Student: The target is a GLPGLI family protein from Weeksellaceae: MKKSLKLAVLSLFLGVQFSFAQQVVVNKPSDTRLLEINKKEFIGKPLDYLLSVIKVPIKSIQAYPNKNKNEINSLTFRYITYKEYLKTWDKEMNDRPTQLVIEFNQNWNFIGKRCYPNKNPQCTEWLPEDEKTLGNLIVYDIYVLGKD
The starting minibinder is: MKAEDMTDEEVEEFYDEFEELVMEVRQKHAPTYSHEQDDDLDAAIIKIDDRFLVGALSADEALEALRELLQ

Predicted structure:
């Protein structure tokens, strides 16, 4: 008589370990949709937790408008500069470079003057200070636009 | 008026109106749109914004294109 019940329990534990080894990591822009597919692992977590699995440099960001002039509730992240992205303006979205859109539980007030990237491309830069300022925001939703 | 001809103040006033329309469009469709329809809506909004920024649409044309999404 084989001990198949004990083997089944061991196989279950090994399966759990291998499932953990399949943790979502973004190593190239085409991996970004894995964040959308697996969004339940990130919803309710801080933004900096989500960013910690992105190993591709973020080169530009854009805040989406909200209900009030200086109030923001979403960020769009890109792996190319704003200038490079804008050159693709006449392509269909699925042919444009990948964009990661994160919506948050919180609205936050932008302090300072609004920056329009067509006049001031520097305001699209993602800096370490921005991560400290915004990293505590709680992810509400994730979606991906563009290629792959 | 094209974005390249607008002062910073005129661009700010335009985006105040643009952002308000985006919120109205999203609020109108939020009860009925699937996730995929919301993605298509956001892509359409981004397309309008980008076309204004490069001068392919005037400010008035961009706002009218947004109003068509309310339909």
């Amino acid at each position: 008589m084989k001990k198949s019940l004990k083997l089944a329990v061991l196989s279950l534990f090994l399966g759990v370990q291998f499932s953990f080894a399949q943790q979502v990591v973004v190593n190239k822009p085409s991996d970004t949709r894995l964040l959308e597919i697996n969004k339940k692992e990130f919803i309710g977590k801080p933004l900096d937790y989500l960013l910690s699995v992105i190993k591709v440099p973020i080169k530009s960001i854009q805040a989406y408008p909200n209900k009030n002039k200086n109030e923001i509730n979403s960020l769009t992240f890109r792996y190319i500069t704003y200038k490079e992205y804008l050159k693709t303006w006449d392509k269909e979205m699925n042919d444009r470079p990948t964009q990661l859109v994160i919506e948050f539980n919180q609205n936050w007030n932008f302090i300072g003057k609004r920056c329009y990237p067509n006049k001031n491309p520097q305001c699209t830069e993602w800096l370490p200070e921005d991560e400290k300022t915004l990293g505590n925001l709680i992810v509400y939703d994730i979606y991906v636009l563009g290629k792959d | 008026m094209k974005a390249e001809d607008m002062t910073d103040e005129e661009v700010e006033e335009f985006y105040d109106e643009f952002e308000e329309l985006v919120m109205e469009v999203r609020q109108k469709h939020a009860p009925t749109y699937s996730h995929e329809q919301d993605d298509d809506l956001d892509a359409a909004i981004i397309k309008i914004d980008d076309r204004f920024l490069v001068g392919a649409l005037s400010a008035d044309e961009a706002l009218e294109a947004l109003r068509e999404l309310l339909q």

Tutor: All structures and binding outcomes here are computed predictions, not laboratory measurements.

Student: What do the binder changes E19→F and L53→V do?

Tutor: E19 touches the target's P65 and forms a salt bridge with R114, while L53 meets N118. Together the changes are predicted to strengthen binding greatly, making this the parent for the next step. F19 lies against target Y64, P65 and R114, and V53 adds L86. Broader nonpolar contact may explain the gain, though neither change is isolated.

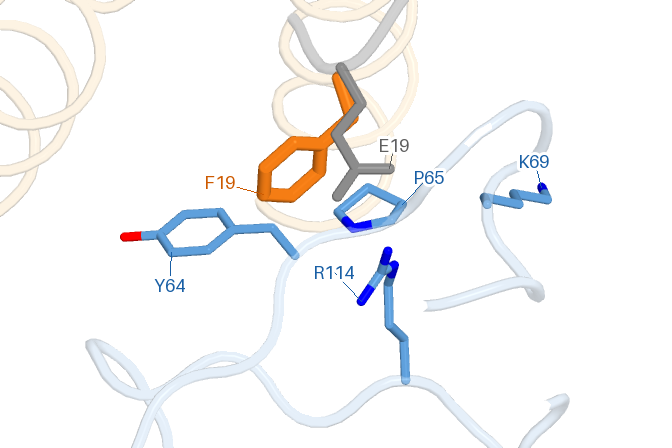
E19→F, with the old side chain gray, the new one orange, and target Y64, P65, K69 and R114 blue. The close-ups each come from a single predicted structure, whose polar contacts are dashed; the text goes by what most predictions agree on, which may be fewer bonds.

Student: And F19→L with I46→V?

Tutor: F19 has those new contacts, and I46 touches target M93. Predicted affinity is about the same, so the parent stays. V46 retains its contact, while L19 keeps only target P65, a loss that seems tolerated here.

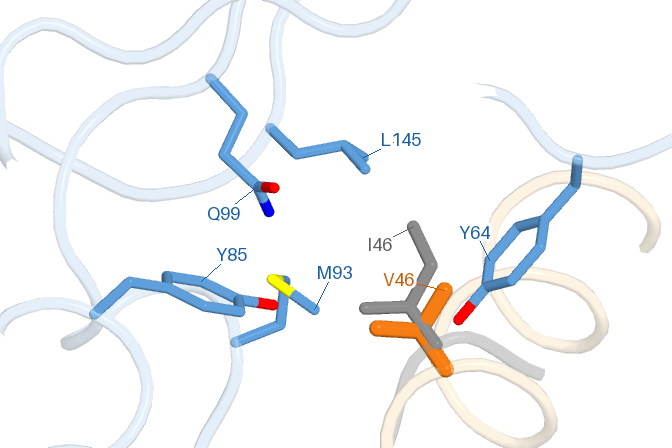
I46→V beside target Y64, Y85 and M93.

Student: What about M23→V and D38→M?

Tutor: M23 rests against target N66 and K67; D38 has no steady partner. The pair is expected to help and joins the parent. V23 meets target K67 and N68, while M38 remains unengaged. A smaller side chain may suit that loop, or shedding a charge may matter.

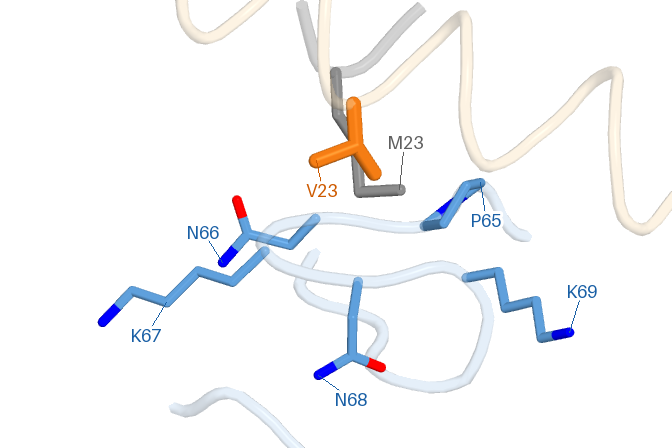
M23→V beside target N66, K67 and N68.

Student: How do F19→E and D50→E fare?

Tutor: F19 now touches target Y64, P65, K69 and R114; D50 engages Y85, L86 and R96. Predicted affinity is lower, so neither is kept. E19 pairs with target R114 but loses Y64 and K69, and E50 loses the hydrogen bond to Y85. Either could be responsible.

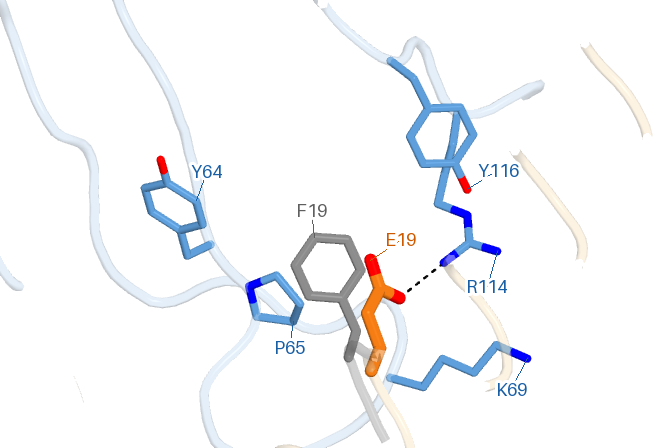
F19→E with target Y64, P65, K69 and R114.

Student: What if the only change is F19→V?

Tutor: Replacing that same ring is predicted to weaken binding, so F19 stays. V19 reaches only target P65. Leucine has that limitation too, yet is tolerated alongside I46→V, so lost contacts alone don't explain it.

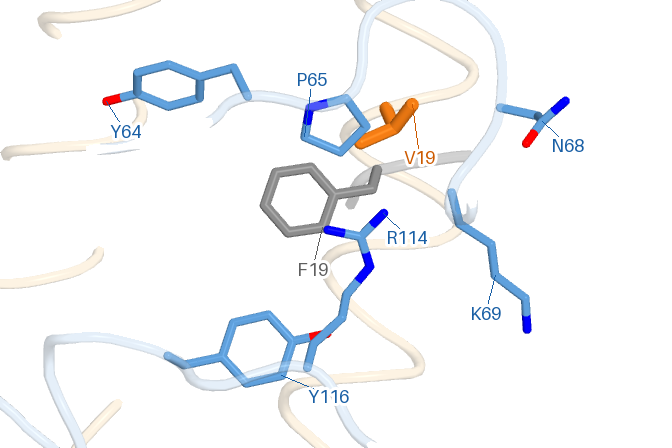
F19→V with target Y64, P65, K69 and R114.

Student: And Y15→F with D49→I?

Tutor: Y15 leans on target Y116, and D49 grazes Q62 and Y64. This step is expected to hurt and is dropped. F15 still meets target Y116, while I49 has no lasting contact. Losing either the hydroxyl or the carboxylate may be the cost.

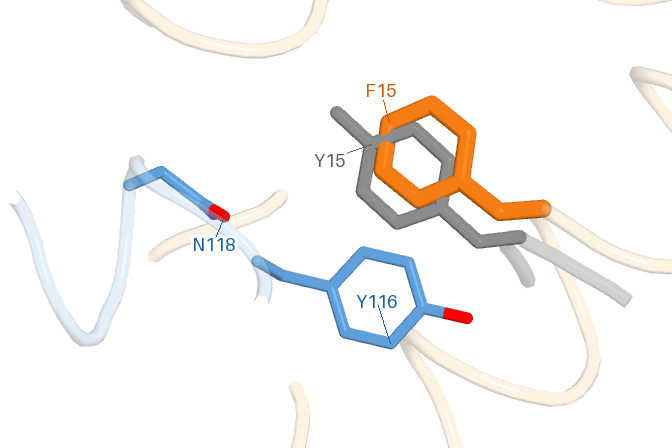
Y15→F near target Y116 and N118.

Student: What does A56→M do?

Tutor: A56, in a binder loop, sits against target W89. Methionine is predicted to diminish binding, so alanine stays. The W89 contact persists, but the binder's first helix loses salt bridges to target K69 and K113, suggesting that the bulk shifts the binder.

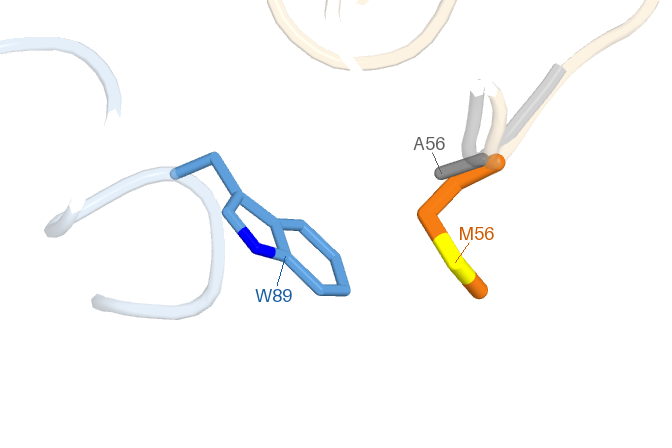
A56→M beside target W89.

Student: How about V23→E and V53→L?

Tutor: V23 touches target K67 and N68; V53 touches L86 and N118. Predicted affinity is much lower, and both valines remain. The replacements lose target N68 and L86 respectively, so compact branched side chains may fit better at one or both sites.

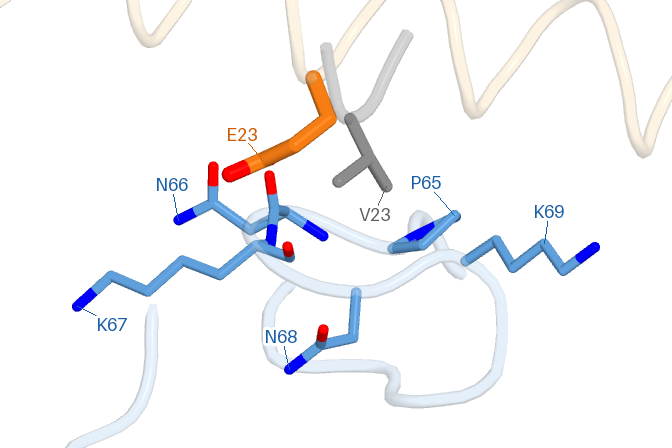
V23→E near target N66, K67 and N68.

Student: And D39→K, in the binder's second helix?

Tutor: D39 lies against target Y143. Lysine is predicted to boost binding and enters the parent. It keeps that contact and adds target L145, a hydrogen bond to V144's backbone and a salt bridge with E36. These probably outweigh the nearby positive charge of target R33.

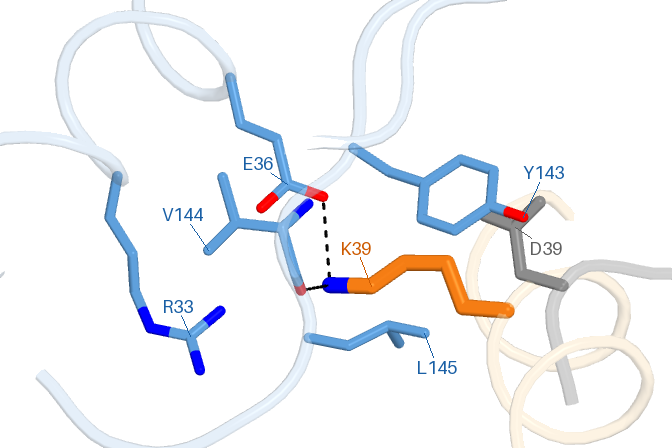
D39→K with target R33, E36, Y143, V144 and L145.

Student: What follows from A3→L and R51→L?

Tutor: A3 skims target N118 and K119, and R51 rests on W89. The pair is expected to hurt, so the parent stands. L3 contacts target N118 and L51 keeps W89, while binder V11 loses target Y116. The contacts offer no clear cause.

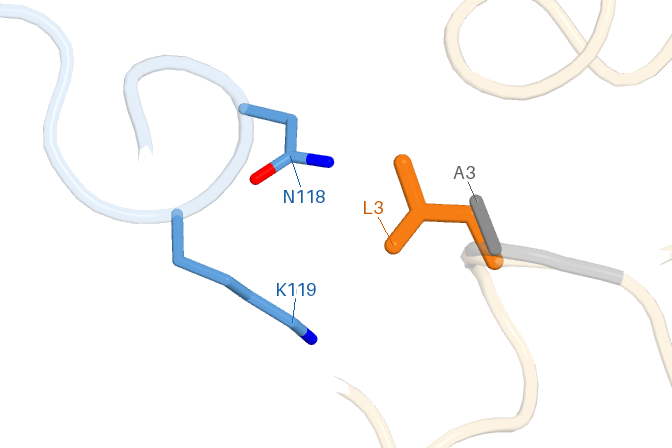
A3→L near target N118 and K119.

Student: And D8→L with R51→A?

Tutor: D8 only brushes target K119, and R51 again meets W89. Predicted binding is essentially unchanged, and neither is adopted. L8 settles against target K119 and A51 still reaches W89, so arginine seems dispensable in this combination.

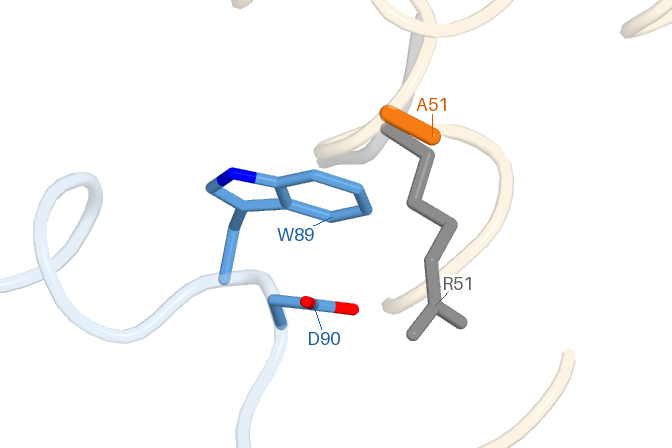
R51→A beside target W89 and D90.

Student: What about T7→I and K39→D in the binder?

Tutor: T7 grazes target K119, while binder K39 engages target E36, Y143, V144 and L145. This is predicted to weaken binding and is set aside. I7 has no steady partner; D39 keeps only target Y143 and brings its negative charge near E36. The earlier single change points to position 39 as the likely cause.

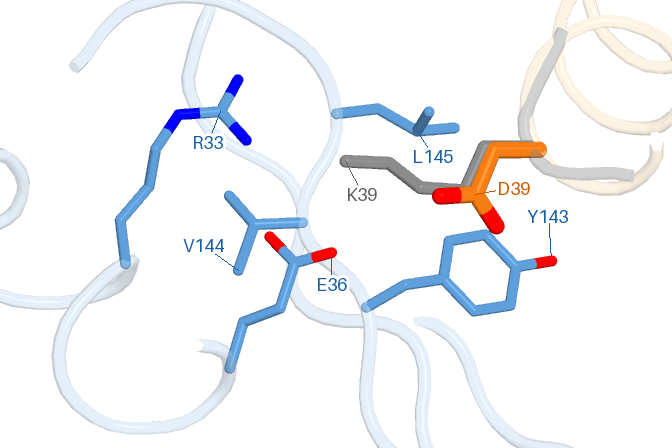
Binder K39→D with target E36, Y143, V144 and L145.

Student: How do D50→R and V54→W fare?

Tutor: D50 hydrogen-bonds to target Y85, touches L86 and pairs with R96; V54 contacts L86 and W89. Predicted affinity is far lower, so both are discarded. The binder cannot be placed reliably, leaving new contacts unknown. Repulsion from target R96 or crowding by tryptophan is plausible.

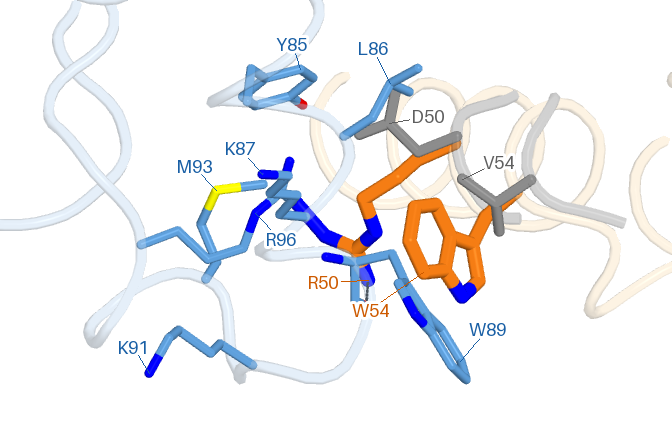
D50→R and V54→W with target Y85, L86, W89 and R96.

Student: And D49→E?

Tutor: In this parent, D49 hydrogen-bonds to target Q62 and Y64. Predicted affinity hardly moves, and aspartate stays. E49 bonds only to Y64, suggesting that the other bond matters little.

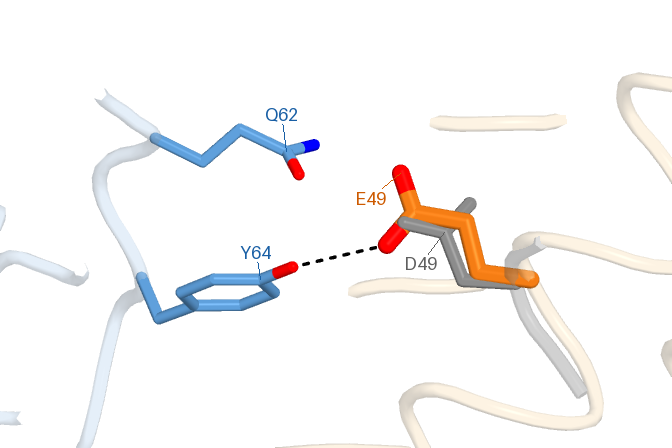
D49→E beside target Q62 and Y64.

Student: What happens with F19→D and D49→R?

Tutor: F19 touches target Y64, P65, K69 and R114, and D49 makes those hydrogen bonds. The pair is expected neither to help nor to hurt, so the parent holds. D19 touches target P65 and pairs with R114, while R49 lies on Y64. These may offset the missing ring, though a similar salt bridge doesn't rescue the glutamate variant.

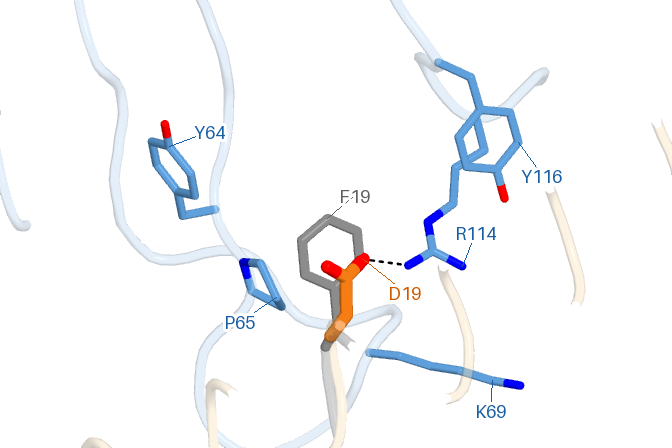
F19→D with target Y64, P65, K69 and R114.

Student: And the binder's K39→Y?

Tutor: That lysine engages target E36, Y143, V144 and L145. Predicted binding is similar with tyrosine, which isn't kept. Y39 retains target Y143 and hydrogen-bonds to D141 and the target's own K39, apparently an even trade.

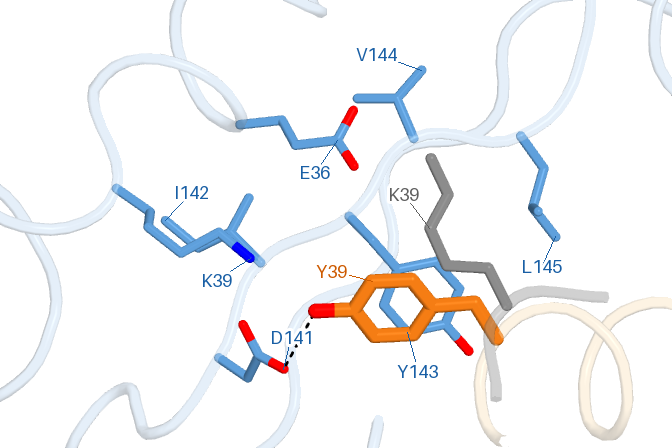
Binder K39→Y with target K39, D141 and Y143.

Student: What about K39→H with D42→I?

Tutor: Binder K39 has the same partners, and D42 hydrogen-bonds to target Y143 near the negative E103. The pair is predicted to strengthen binding and is carried forward. H39 keeps target Y143, L145 and the V144 backbone bond, while I42 meets V101 and Y143. Less repulsion near target R33 and E103, plus added nonpolar contact, may outweigh the lost salt bridge and hydrogen bond.

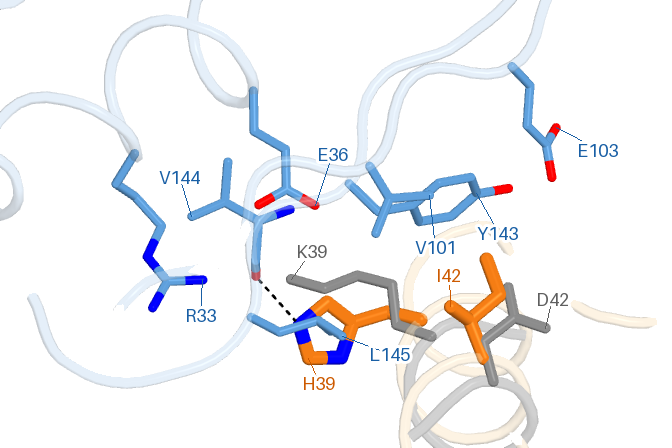
Binder K39→H and D42→I with target V101, E103, Y143 and L145.

Student: Which design ranks highest overall?

Tutor: This one, with far higher predicted affinity than the start. It carries E19→F, M23→V, D38→M, D39→H, D42→I and L53→V: MKAEDMTDEEVEEFYDEFFELVVEVRQKHAPTYSHEQMHDLIAAIIKIDDRFVVGALSADEALEALRELLQ

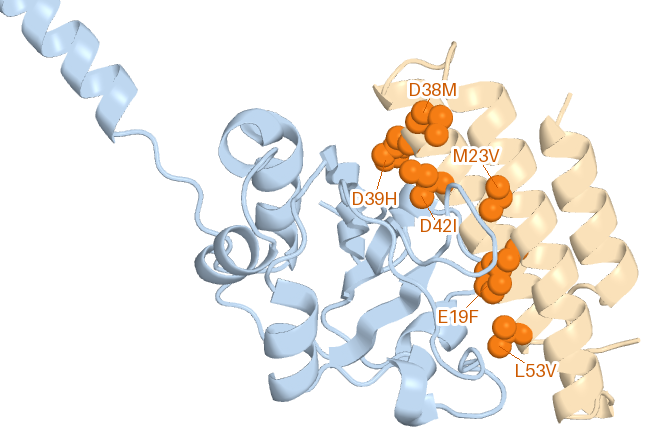
The final complex, with the target pale blue, the binder pale orange and side chains that differ from the start as orange spheres.

Student: So what does this target want from a binder?

Tutor: On the binder's first helix, the predictions favor F19 and a compact V23 against the target loop around P65. Valine at 19 is disfavored, though leucine and aspartate are tolerated in paired changes. Binder Y15 covers target Y116, while acidic E12 and D16 meet target lysines.

On the second helix, they favor histidine, lysine or tyrosine over aspartate at 39, able to hydrogen-bond with the target strand around Y143. Nonpolar I42 is favored together with H39. Further along, binder D50 pairs with target R96, and small nonpolar V53, V54 and A56 cover target L86 and W89. The predictions argue against methionine at 56, and most strongly against glutamate at 23 combined with leucine at 53, or arginine at 50 combined with tryptophan at 54.